Nanobody variants against a DNA ligase BRCT domain

The target is the BRCT domain of DNA ligase from Syntrophus aciditrophicus. The site spans beta strands and the neighboring loops and helices, mixing hydrophobic and charged side chains.

Target sequence: PRSAPLTGKTFVFTGALSRMTRDEAKQIVESLGGQAAGTVTKKTDYVVAGEAAGSKLQKAQKAGIAILSEEEFLRLAGKI

Starting nanobody (VHH): QVQLVESGGGLVQAGGSLRLSCAASGFPRDNYFMAWFRRAPGKEREFVAAIVGDLGYTFYTDSVKGRFTISRDHAKNTVSLQMNSLRPEDTAVYYCAASREHSSMESAGSWAYWGQGTRVTVSA

Co-folded model of the target and the binder:
Amino acid sequence: PRSAPLTGKTFVFTGALSRMTRDEAKQIVESLGGQAAGTVTKKTDYVVAGEAAGSKLQKAQKAGIAILSEEEFLRLAGKI
Amino acid sequence: QVQLVESGGGLVQAGGSLRLSCAASGFPRDNYFMAWFRRAPGKEREFVAAIVGDLGYTFYTDSVKGRFTISRDHAKNTVSLQMNSLRPEDTAVYYCAASREHSSMESAGSWAYWGQGTRVTVSA
């Protein structure tokens, strides 16, 4: 329970991740109690943007969704 | 439009405490990133502390760790900086910063919105 800080939060990953695979990113989010999804919707809480992020990033910016770099996501997840 | 308004600065003797507050408005969601930076006379703005959206993760520069506490009240849309065991070298103008996009927490250039600042003076 105390190890689930992302409970109730939905994350979308977009762009080229350089420090992890998409499966690893999903596993990290889920291990912290969150949910990884493939598309940006009204329920998306955070977008993690890698390099060359495309339409998902633009959609998130337009919707006012919080955006993290890959590095910042890894910092809050305790991996760096 | 986004507005950030700091308050709580003042004059305090070394060893004392102050609590800074920053009221935020104009964000469409409440999970934006917030931070405090400070600028001492003749120096560049330096990172002090940050809080990550509505997740509760906090980060501090080494020189304030254990003495300063950043916290957030989502109901009031405020972030606070509790500053204990103050030292003369903490004298600075303290700025609240916010952003919806964030790639480097410690860099002032990564933050989109800034308050006007509140002066903290710590006397010996």

Every structure and outcome here is a computed prediction, with nothing measured at the bench. Numbering is sequential along each chain and follows no antibody scheme. All mutations are in the nanobody, and each variant is built on the template, meaning the best design so far.

The first variant, F33L, Y57L and E101N, is a far poorer predicted binder. In the template, F33 in CDR1 rests on target Y46, A66, I67 and L68, Y57 in CDR2 covers target P5 and L76, and E101 in CDR3 hydrogen-bonds to target Q61. The variant has no reliable placement, perhaps because the smaller side chains cover too little surface.

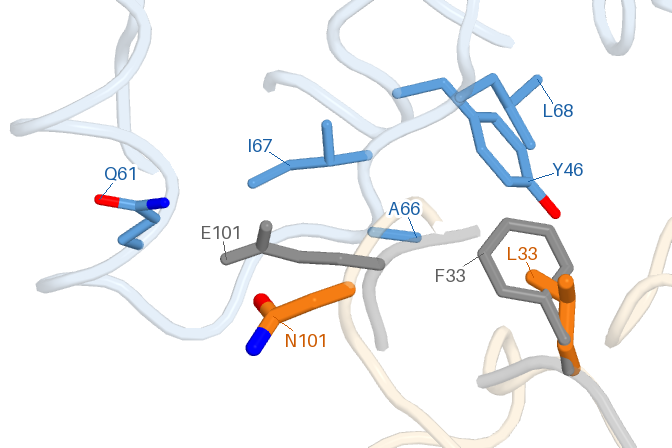
F33L and E101N beside target Y46, Q61 and A66 to L68, with old side chains gray, new ones orange and target residues blue. Each close-up shows one of several predicted models, with close polar atoms joined by dashes; the text counts only contacts that most of the models share.

With D54V, F59W and S104H, predicted affinity falls sharply and the binding mode becomes uncertain. D54 in CDR2 forms a salt bridge with target K9 and hydrogen-bonds to target Y46, neither of which a valine side chain can do. F59 and S104 only graze the target, so D54V is the likeliest cause.

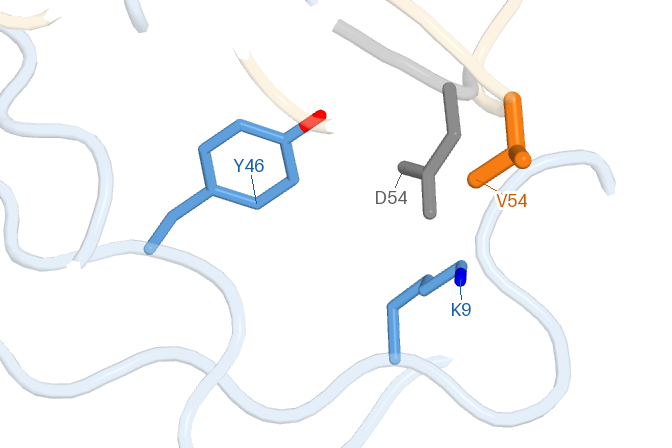
D54V near target K9 and Y46.

G53M, S104N and E106I together rank far lower. I106 loses the salt bridge to target R75, N104 stays peripheral, and M53 finds no steady partner. Despite some new contacts elsewhere, R29 comes off target I65, F33 comes off target I67, and D54 loses its backbone hydrogen bond to target Y46. Methionine in place of glycine may distort CDR2.

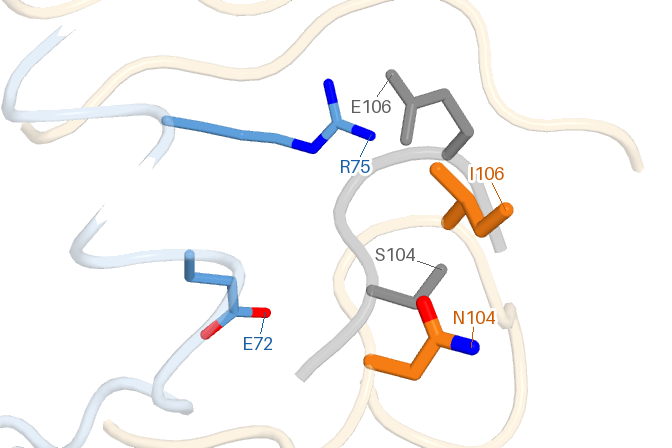
E106I and S104N with target E72 and R75.

Combining F33Y, Y57K and S103R is expected to hurt badly, and no dependable complex emerges. Tyrosine brings a hydroxyl to the largely nonpolar patch under F33, and lysine puts a charge by target P5 and L76. Either could be costly to bury, whereas S103 has little contact to lose.

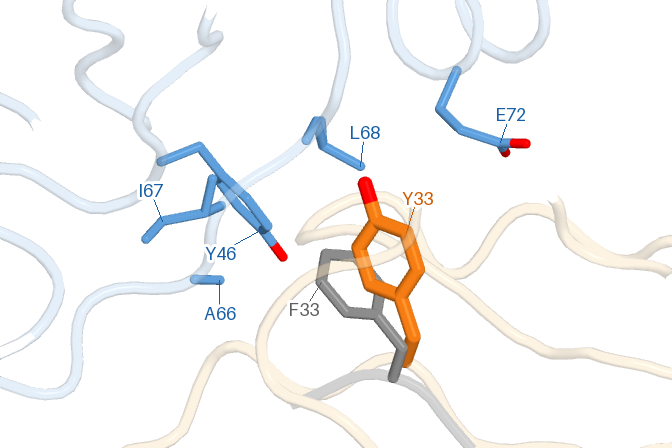
F33Y overlaid on the template pose, with target Y46, A66 to L68 and E72.

Y57K, S103L and M105I also make a much poorer predicted binder, with no clear docking position. The ring at 57 is gone again, along with its hydrogen bond to the backbone of target L76. M105 lies against target E72, where a branched isoleucine may fit less easily than flexible methionine.

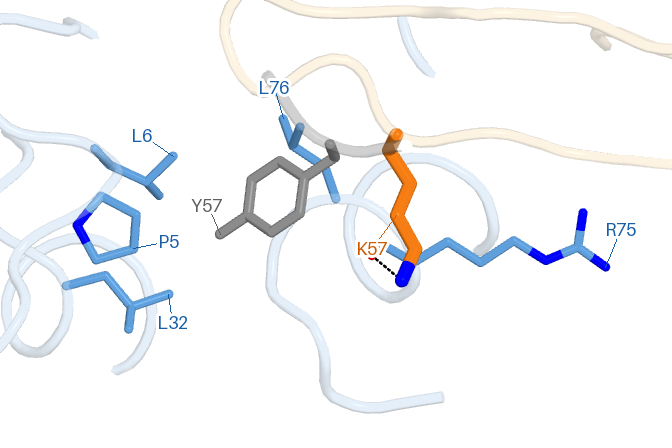
Y57K among target P5, L6, R75 and L76.

For N31K, S103H and E106D, predicted affinity drops steeply. N31 in CDR1 hydrogen-bonds to the backbone of target D45 and leans on target Y46. Lysine may be too long for that role and aspartate too short to reach target R75, but the new pose is too uncertain to tell.

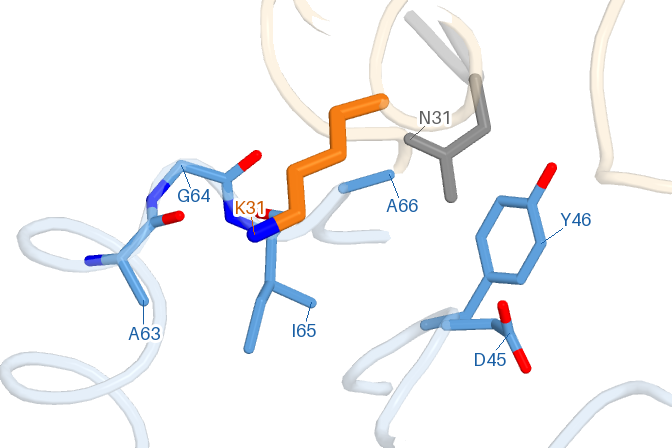
N31K superimposed on the template pose, near target D45, Y46 and A63 to A66.

The variant with Y57L, S103F and S104R ranks far below the template and cannot be placed reliably. Leucine gives up the tyrosine's hydrogen bond, while serines that merely skim the target around E72 become bulky residues. Poor fit at 57 and crowding in CDR3 are both plausible.

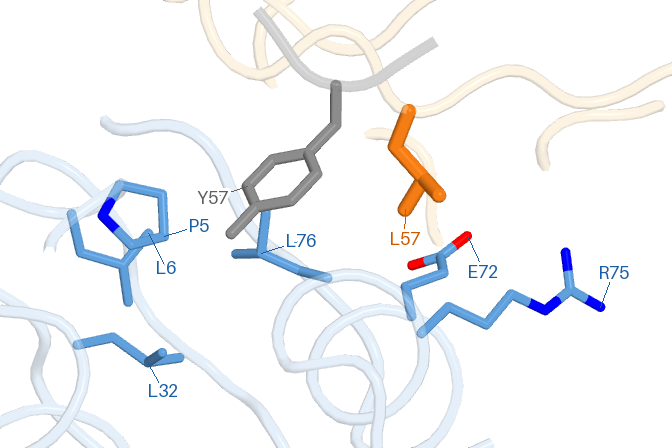
Y57L with target P5, L6, E72, R75 and L76.

E101S, H102P and M105I are expected to hurt greatly. The H102 backbone hydrogen-bonds to the backbones of target I67 and S69, pairing CDR3 with a target strand. Proline has no amide hydrogen and restricts the backbone, which could explain why no convincing complex forms, though the other mutations may contribute.

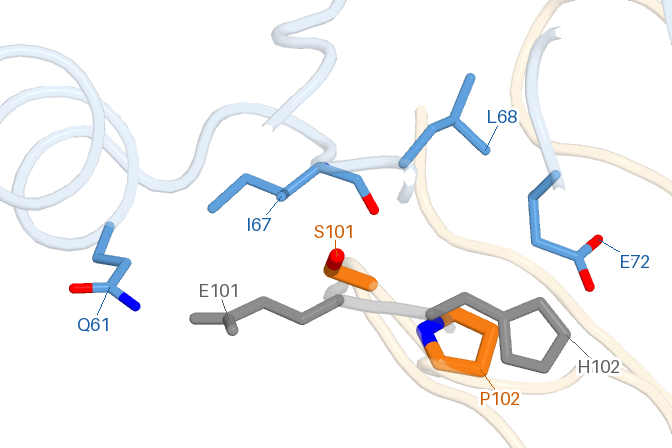
H102P and E101S laid over the template pose, with target Q61, I67, L68 and E72.

Y57I, R100V and S104K give a better predicted binder. I57 still covers target P5 and L76, without the tyrosine's hydrogen bond. V100 keeps its backbone pairing with target I67 and its contact with target G64, but drops the arginine's hydrogen bond to G64 and its packing on target I65. K104 only brushes target E72. Elsewhere, R29 gains contact with target G64, N31 adds a hydrogen bond to target Y46, and D54 comes near the like charge of target D45.

Compact, branched side chains may let the loops settle better, although no single mutation can be credited. This variant becomes the template.

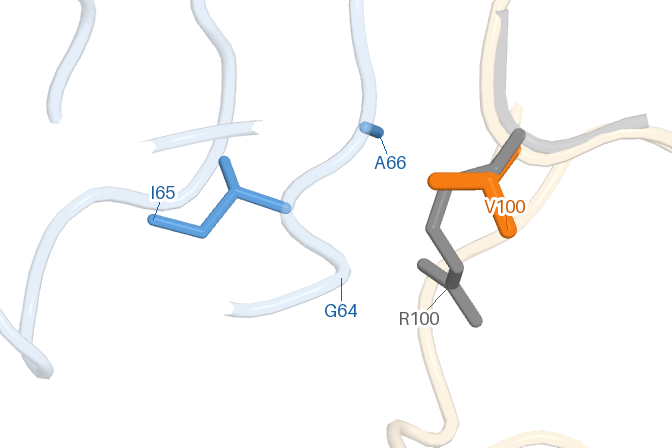
R100V next to target G64, I65 and A66.

With E101S, H102L and S103H, predicted affinity rises. L102 retains the backbone pairing with target I67 and S69 and adds packing against target L68. H103 keeps the backbone hydrogen bond to target S69 that serine makes in the template, while S101 gives up the bond to target Q61 and most contact with target I67. The new leucine-to-leucine contact plausibly outweighs those losses. All three mutations are carried into the template.

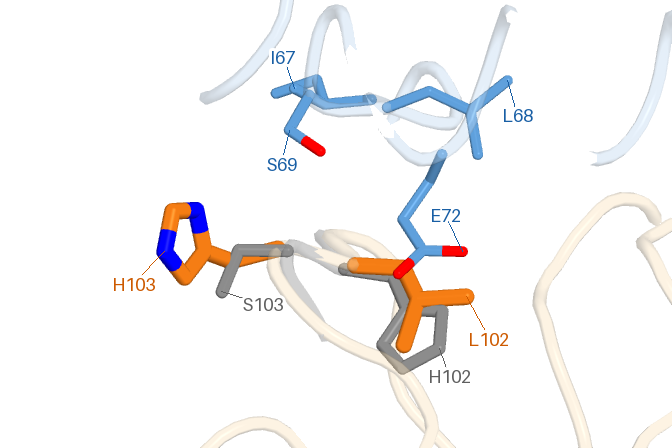
H102L and S103H along target I67, L68, S69 and E72.

F33Y, D54E and V100I rank far lower than this template, leaving no trustworthy pose. Each slightly enlarges a contact residue: F33 on the hydrophobic patch, D54 at target K9 and Y46, and V100 at target G64. These positions may have little spare room, even for conservative changes.

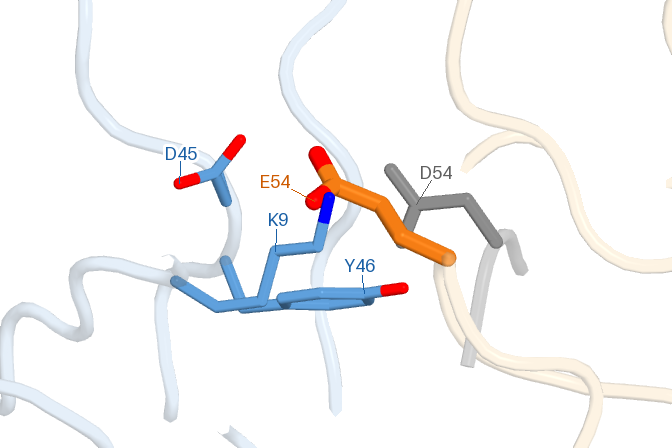
D54E overlaid on the template pose, beside target K9, D45 and Y46.

Introducing D54Q, L55R and S101R makes a far poorer predicted binder whose position is unresolved. Glutamine removes the charge that pairs with target K9. L55 nestles among target L6, K9, Y46 and L76, so arginine there probably disrupts hydrophobic packing and repels the lysine. S101 has almost no contact to lose.

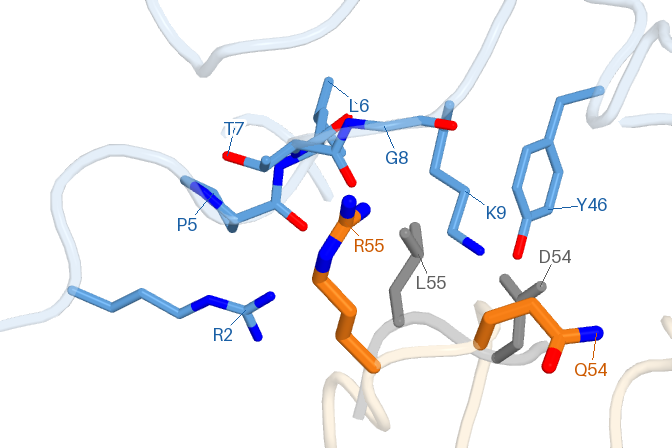
L55R and D54Q on the template pose, with target P5 to K9 and Y46.

G53V, H103T and K104S leave predicted affinity about the same, so the template stays. T103 keeps the backbone bond to target S69, V53 has no steady contact, and S104 remains marginal. Nanobody V52 gains packing on target Y46 and L76, perhaps offsetting lost hydrogen bonds from N31 and D54 to target Y46 and the lost F33 contact with target I67.

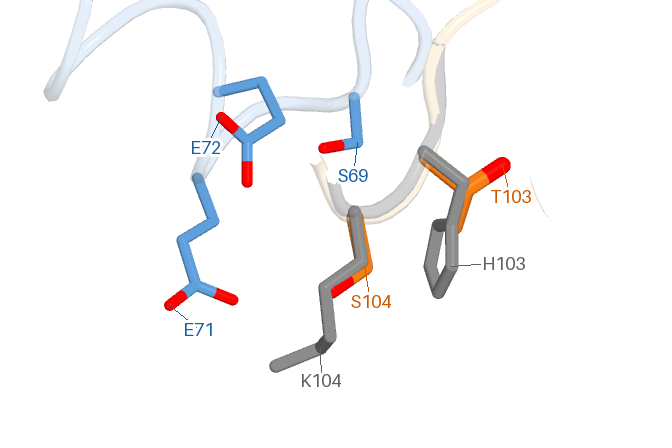
H103T and K104S near target S69, E71 and E72.

R29K, N31M and M105L are expected to hurt severely, and the modelled interface is unreliable. In the template, R29 hydrogen-bonds to the backbones of target K42 and A63, a span lysine may struggle to bridge. Methionine cannot reproduce the N31 hydrogen bonds, and leucine at 105 may sit differently against target E72 and R75.

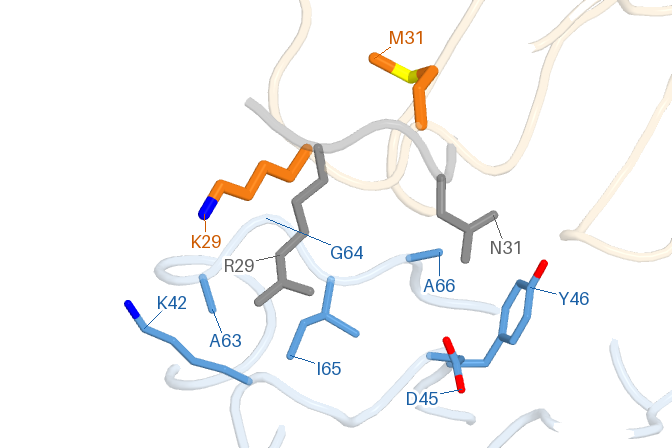
R29K and N31M superimposed on the template pose, with target K42, D45, Y46 and A63 to A66.

With R29D, N31K and H103T, the design ranks lower. D29 loses steady contact with the target, and V100 slips off target G64. K31 trades the asparagine's hydrogen bonds for a salt bridge with target D45, and T103 adds packing on target S69. Those gains apparently fail to replace the original CDR1 contacts.

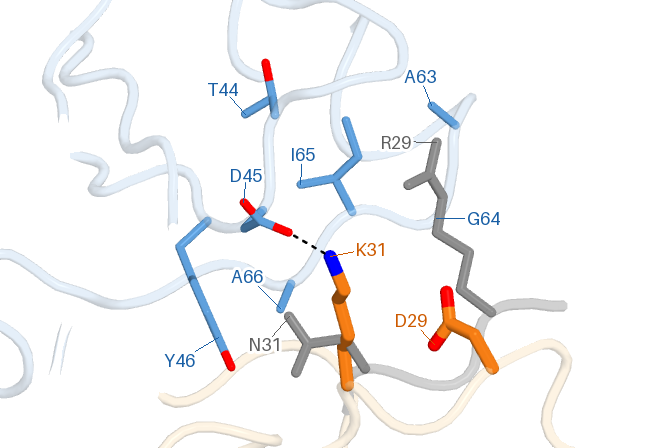
N31K and R29D beside target T44 to Y46 and A63 to A66.

H103R, K104S and E106D rank about level with the template and are not kept. R103 preserves the backbone bond to target S69, S104 stays at the margin, and I57 loses contact with target L76. D106 gives up both the salt bridge to target R75 and the proximity to negatively charged target E72, effects that may cancel. Losing that bridge therefore seems insufficient to explain the earlier G53M, S104N and E106I result.

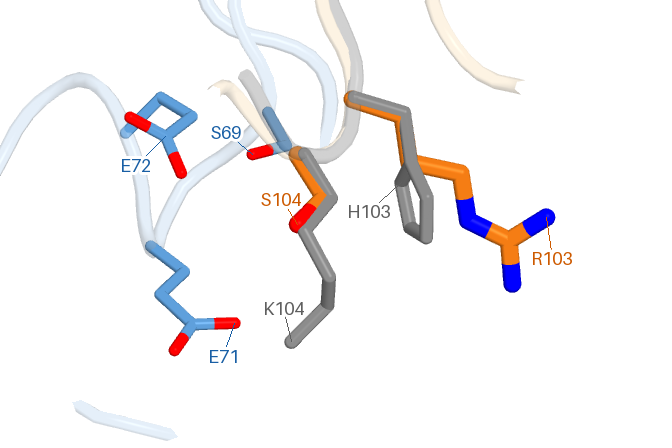
H103R and K104S with target S69, E71 and E72.

Under F33I, L55W and V100L, predicted affinity falls a long way, and no credible pose remains. Isoleucine removes the ring lying across target Y46 and A66 to L68, tryptophan may overfill the space by target L6 and L76, and leucine changes the shape facing target G64. Their effects cannot be separated.

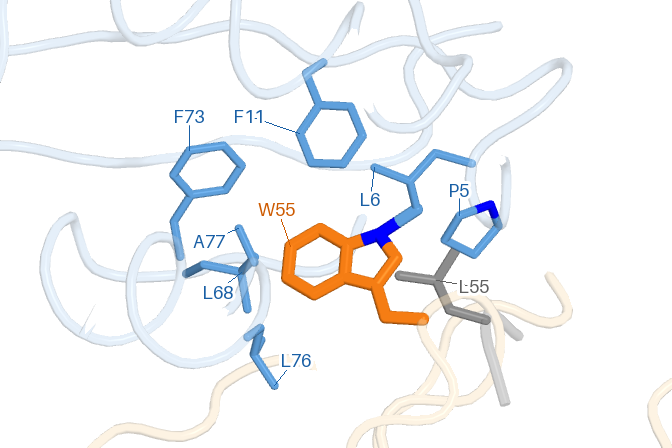
L55W among target P5, L6, F11, L68, F73 and L76.

The best design overall carries Y57I, R100V, E101S, H102L, S103H and S104K. It is a far better predicted binder than the start, with a confidently modelled interface.

Final sequence: QVQLVESGGGLVQAGGSLRLSCAASGFPRDNYFMAWFRRAPGKEREFVAAIVGDLGITFYTDSVKGRFTISRDHAKNTVSLQMNSLRPEDTAVYYCAASVSLHKMESAGSWAYWGQGTRVTVSA

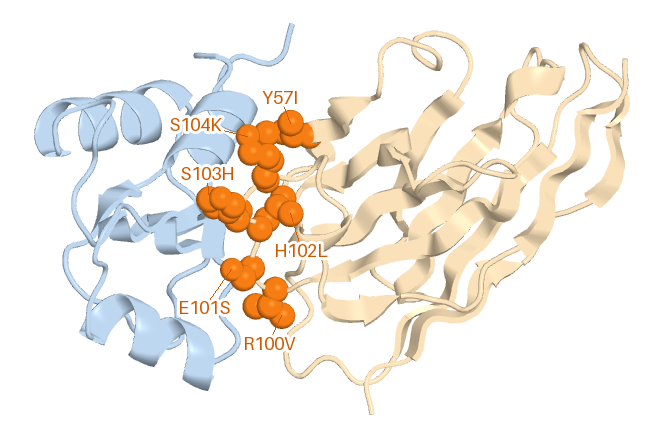
The final complex, with the target pale blue, the nanobody pale orange and side chains that differ from the start as orange spheres.

For this target, the predictions favor a CDR3 whose backbone at 100, 102 and 103 bonds along target I67 to S69, with valine at 100 and leucine at 102. They also favor closely fitted hydrophobic side chains: F33 over target Y46 and A66 to L68, L55 by target L6, I57 on target P5 and L76, and F59 and M105 against the helix bearing target R75. The preferred polar anchors are R29 for the target backbone, N31 for target D45 and Y46, and D54 for target K9 and Y46.

Nanobody positions 103 and 104 accept several side chains, and the salt bridge from 106 looks dispensable. Because the mutations come in groups, the warnings are inferences: avoid proline at 102, positive charge at 55 or 57, extra bulk at 55, and replacing R29, N31, F33 or D54, even with close relatives.